The surface the binder covers is a mostly helical patch on a zinc-finger domain-containing protein from Streptomyces. The binder is a nanobody of 126 residues, numbered sequentially along the chain rather than by an antibody scheme. All structures and outcomes here are computed predictions, and real binding may differ.

Target: MPCTRYRTAITAHIEGDPLPQGVTEEELVTHLTACPDCTRWSKRLRALREATDDLLRRRRSGAPAKPV

Starting nanobody: QVQLQESGGGLVQAGGSLRLSCAASGGTSDIETMAWFRQAPGKAREFAAGIGILFGRTDYEDSVKGRFTISRDNAKNTMYLQMNSLKPEDTAVYYCAAGDHYEYDPGTRESDYDYWGKGTQVTVSS

Each round mutates the reference, the best design so far. At first this is the starting nanobody, which cannot be placed on the target with confidence.

Round 1 makes Y102→S in the binder's CDR3, where the tyrosine has no reliable contacts to describe. The mutation appears detrimental to predicted binding. Trading an aromatic ring for a small polar side chain leaves the pose uncertain, so contacts cannot explain the decline.

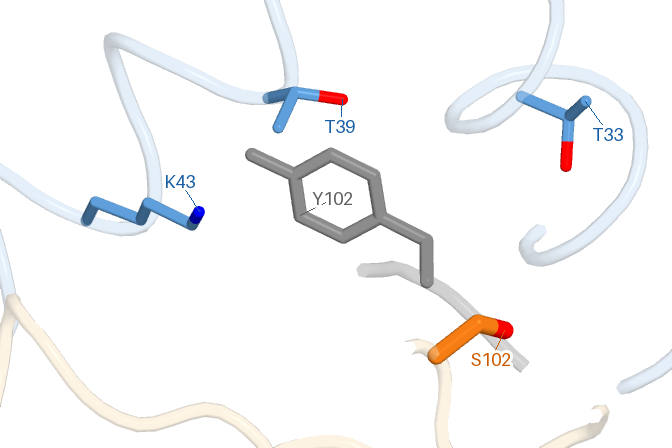
Y102→S near target T33, T39 and K43, with the old side chain gray, the new one orange and target residues blue. Only one of the repeated predictions is pictured each time, with dashes for its possible hydrogen bonds; the discussion ignores those that don't recur across predictions.

Round 2 pairs E32→L in CDR1 with L54→Y in CDR2, neither with known partners. In terms of modelled binding, the pair is a step backward from the reference. The pose stays unresolved, and the effects of the lost charge and the added ring cannot be separated.

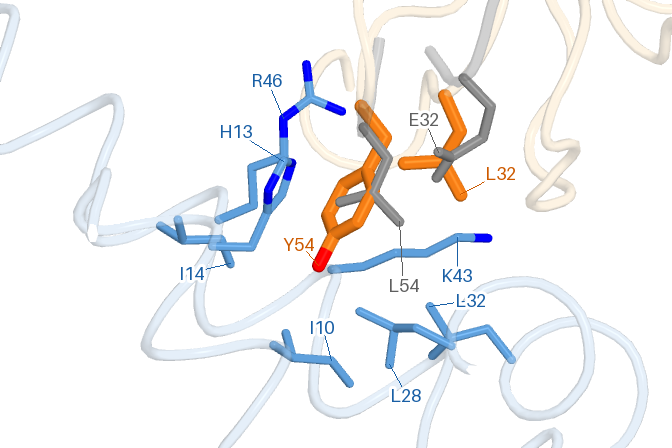
E32→L and L54→Y with target residues including H13, L32, K43 and R46.

Round 3 tries E32→Y alone, with the glutamate's contacts still undefined. The variant's predicted interaction loses strength against the reference. No dependable pose emerges to show why, and the starting design stays.

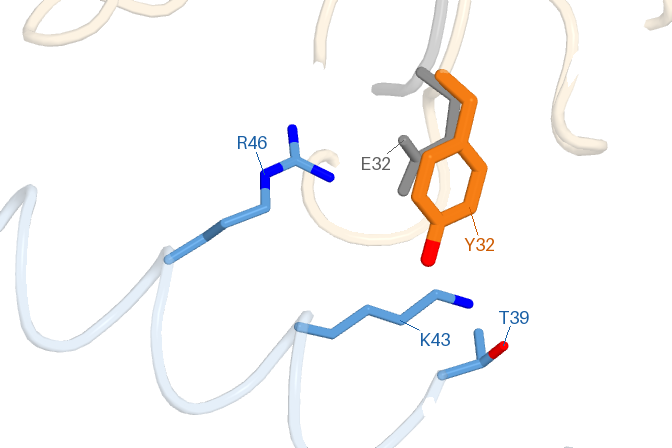
E32→Y beside target T39, K43 and R46.

Round 4 combines Y102→I and E103→R, neighbors in CDR3 with no assigned contacts. The pair appears beneficial to predicted binding and becomes the reference. The nanobody now has a defined pose, with I102 against target L32 and T33, and R103 just grazing target V29. A branched aliphatic side chain plausibly suits that nonpolar spot, and the charge reversal may ease the approach to target E25 and E26. Neither mutation can be credited alone.

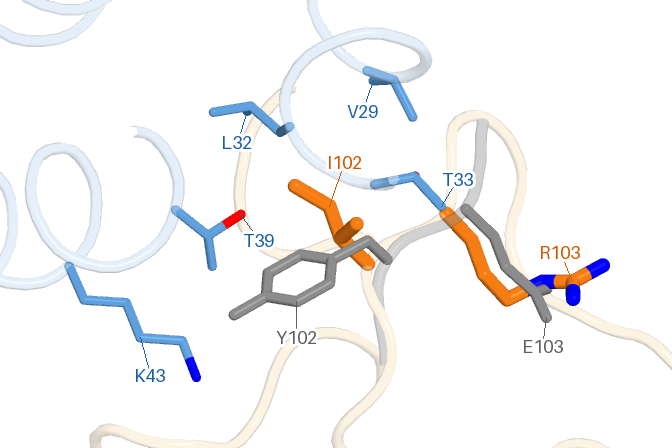
Y102→I and E103→R with target V29, L32, T33, T39 and K43.

Round 5 makes D30→L in CDR1 and L54→N. Binder D30 forms a salt bridge with target K43, while L54 rests against target H13 and R46 and has a backbone hydrogen bond to H13. For computed binding, this is a large step backward. The pose becomes unreliable, possibly because polar asparagine replaces leucine's packing poorly, though the change at position 30 may contribute.

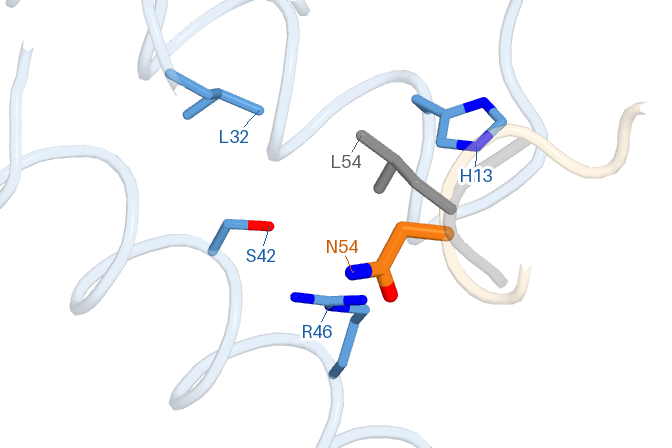
L54→N, laid onto the earlier design's pose, with target H13, L32, S42 and R46.

Round 6 changes only the leucine that touches target H13 and R46, with L54→V. The modelled interaction loses much of its strength, and no clear placement remains. Valine is also hydrophobic, but it is shorter and branches next to the backbone, so reach and shape probably matter here.

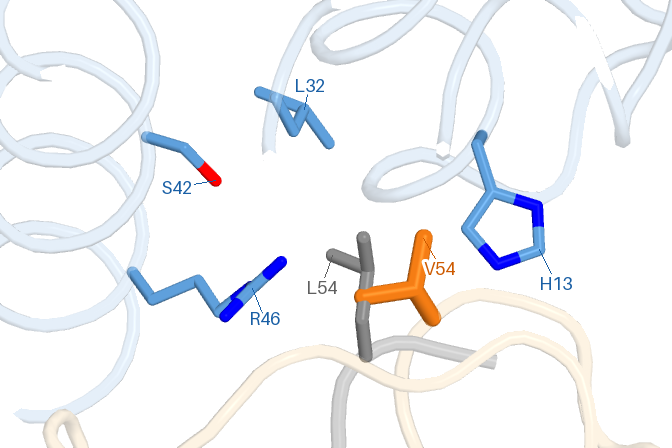
L54→V among target H13, L32, S42 and R46.

Round 7 tests L54→D at the same contact with target H13 and R46. It appears strongly detrimental to predicted binding, and the pose is lost. Aspartate could in principle pair with arginine, but that seems not to repay the loss of leucine's nonpolar surface.

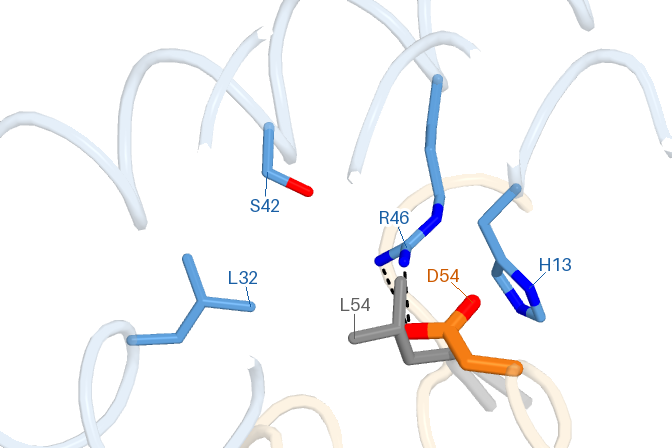
L54→D among target H13, L32, S42 and R46.

Round 8 makes E32→Y in the reference carrying I102 and R103. Here binder E32 lies against target K43 and forms salt bridges with K43 and R46. In terms of predicted binding, the mutation is a large improvement and is carried forward.

Y32 gives up the salt bridges but still leans on K43, whose long carbon chain can support a ring. Binder T28 and S29 gain backbone hydrogen bonds to target R46, and T28 also bonds to target E50. Meanwhile, L54 loses its packing with target H13, and binder F55 with target L28. The gain may come from CDR1 settling more closely along the helix. The same mutation fares worse in round 3, so its benefit seems to depend on the CDR3 changes.

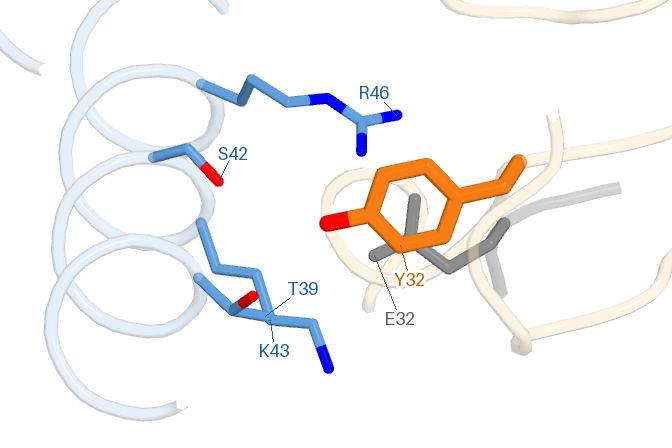
E32→Y with target T39, S42, K43 and R46.

Round 9 tries L54→F, where the leucine now retains only its backbone hydrogen bond to target H13. The computed interaction weakens sharply against the reference, leaving no trustworthy pose. That bond alone does not explain such sensitivity. Leucine's particular shape may help hold CDR2 in position.

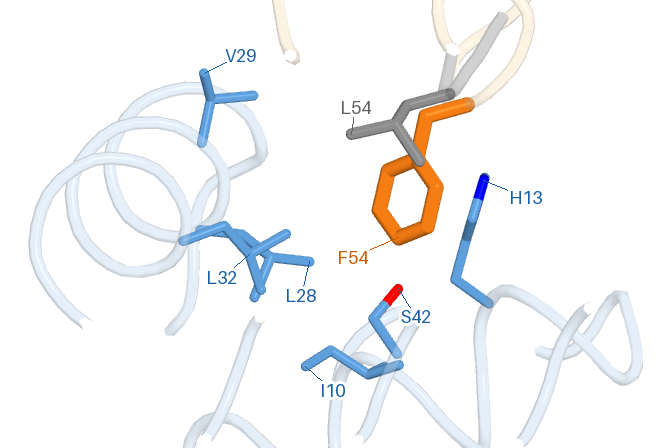
L54→F with target I10, H13, L28, V29, L32 and S42.

Round 10 makes F55→W in CDR2. The phenylalanine nestles among target H13, L19, E25 and V29. The mutation appears highly detrimental to modelled binding, and the placement turns uncertain. Tryptophan keeps the aromatic character, but its double ring is probably too large for this site.

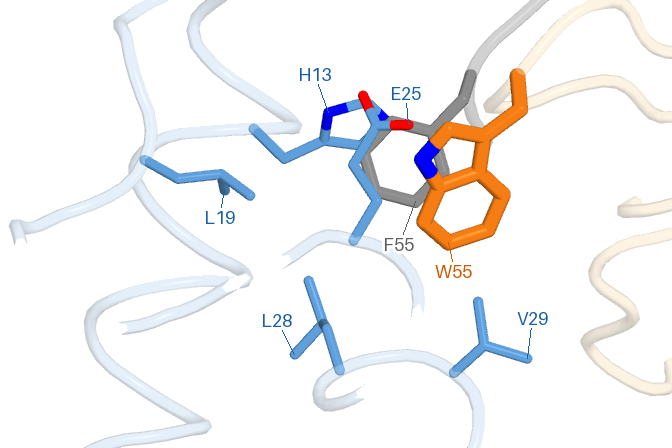
F55→W with target H13, L19, E25, L28 and V29.

Round 11 replaces the same ring, between target H13, L19, E25 and V29, through F55→K. In predicted binding, this is a long step backward, with no settled pose. Although E25 offers an opposite charge, a flexible lysine likely cannot supply the flat nonpolar face that phenylalanine presents.

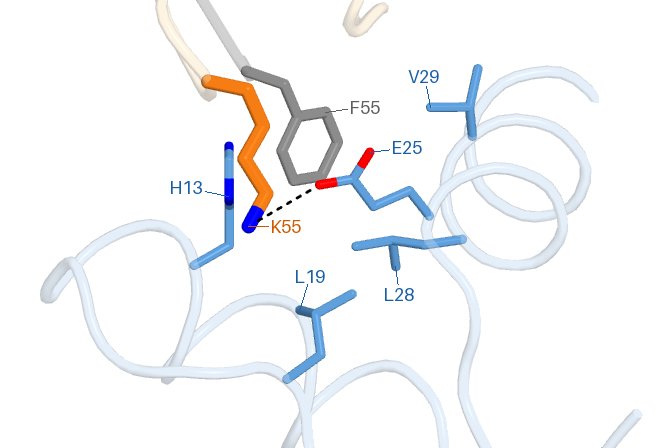
F55→K with target H13, L19, E25, L28 and V29.

Round 12 reverses a charge with D30→R, at the aspartate that forms a salt bridge with target K43. The predicted interaction gains strength, and this variant becomes the reference.

R30 itself only brushes target R46. Its neighbor S29 gains packing and hydrogen bonds with target E50, while losing contact with target A47. Backbone hydrogen bonds from binder T28 to target R46 and from binder A75 to target R57 also disappear. The benefit looks indirect, perhaps a shift of CDR1 toward E50 that outweighs the lost salt bridge.

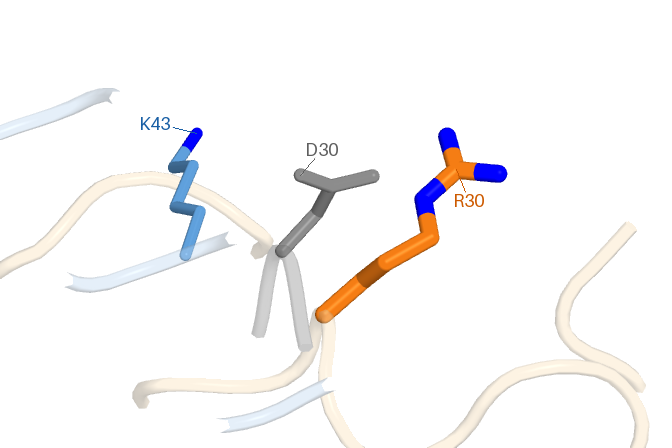
D30→R with target K43.

Round 13 combines Y32→P with D100→I in CDR3. In the current reference, Y32 lies against target K43 and R46, and D100 has a backbone hydrogen bond to K43. The pair appears severely detrimental to predicted binding, and contacts can no longer be assigned. Proline removes the aromatic surface and constrains the backbone, while isoleucine removes a negative charge near a lysine. Either could be responsible.

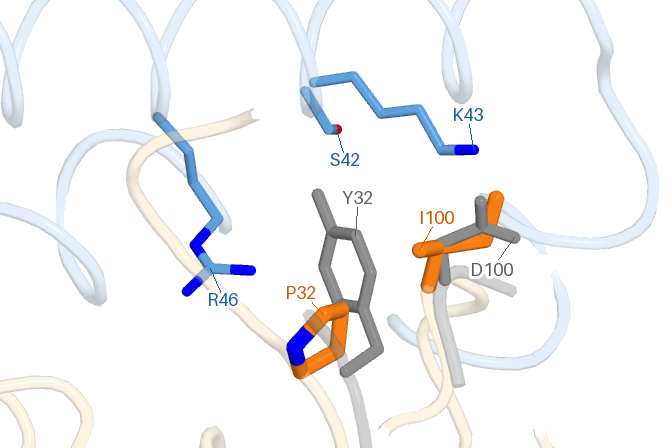
Y32→P and D100→I, laid onto the earlier design's pose, with target S42, K43 and R46.

Round 14 makes Y104→A in CDR3. The tyrosine covers target E25, E26 and V29 and hydrogen-bonds to E25. For expected binding, the mutation is a major step backward, and the pose is no longer credible. Alanine has neither ring nor hydroxyl, which suggests that Y104 anchors this end of the interface.

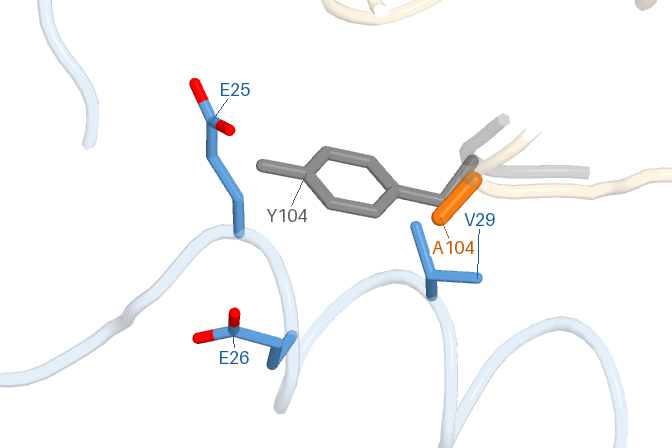
Y104→A with target E25, E26 and V29.

Round 15 pairs Y32→M with Y104→N, changing the ring on target K43 and R46 and the ring on target E25, E26 and V29. The modelled interaction is far weaker than the reference's, with no secure placement. Methionine is nonpolar and asparagine can hydrogen-bond, but each may lack the breadth of a tyrosine. Given round 14, losing Y104 could be enough, so methionine's own effect is unknown.

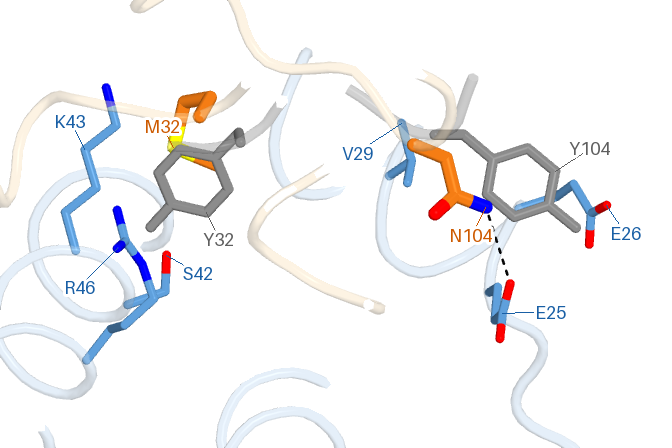
Y32→M and Y104→N with target E25, E26, V29, S42, K43 and R46.

Round 16 makes S29→P in CDR1. The serine sits against target R46 and E50, with backbone hydrogen bonds to both and a further hydrogen bond to E50. The mutation appears very detrimental to computed binding, and the pose becomes doubtful. Proline lacks both the hydroxyl and the backbone NH, and it probably bends the loop out of this network.

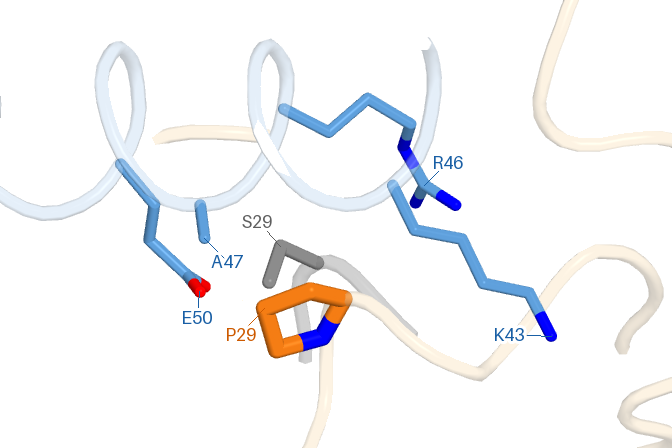
S29→P with target K43, R46, A47 and E50.

The best design overall is the reference from round 12, carrying D30→R, E32→Y, Y102→I and E103→R. It is predicted to bind far better than the start, with moderate confidence in the modelled interface.

Final nanobody: QVQLQESGGGLVQAGGSLRLSCAASGGTSRIYTMAWFRQAPGKAREFAAGIGILFGRTDYEDSVKGRFTISRDNAKNTMYLQMNSLKPEDTAVYYCAAGDHIRYDPGTRESDYDYWGKGTQVTVSS

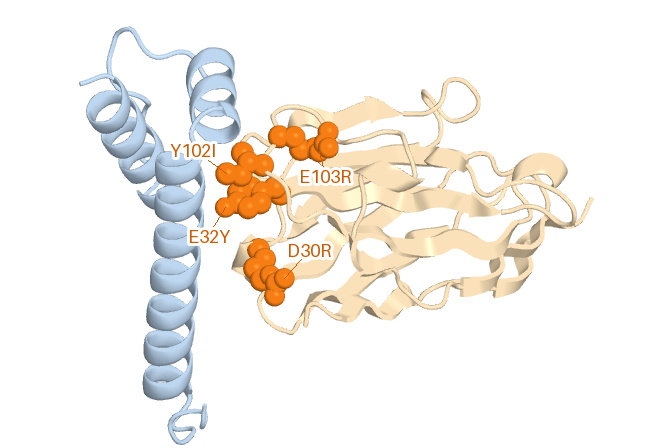
The whole final complex, with the target pale blue, the binder pale orange and side chains that differ from the start as orange spheres.

On this target, the predictions favor closely fitted nonpolar and aromatic side chains, bordered by hydrogen bonds. In CDR3, they favor aliphatic I102 on target L32, T33 and T39, introduced together with R103, and tyrosine at 104 over target E25, E26 and V29. In CDR2, they favor leucine at 54 beside target H13 and phenylalanine at 55 among target H13, L19, E25 and V29. In CDR1, they favor tyrosine at 32 against target K43 and R46 once the CDR3 changes are present, arginine over aspartate at 30, and small hydroxyl-bearing T28 and S29 at target E50. Backbone hydrogen bonds from binder S29 and I31 to target R46, and from binder D100 to target K43, complete the interface.

The predictions disfavor resizing or charging binder positions 54 and 55, removing the ring at 104, and placing proline at 29. They also give little reason to choose a residue for opposite charge alone, since the preferred side chains at 30 and 32 both replace salt bridges.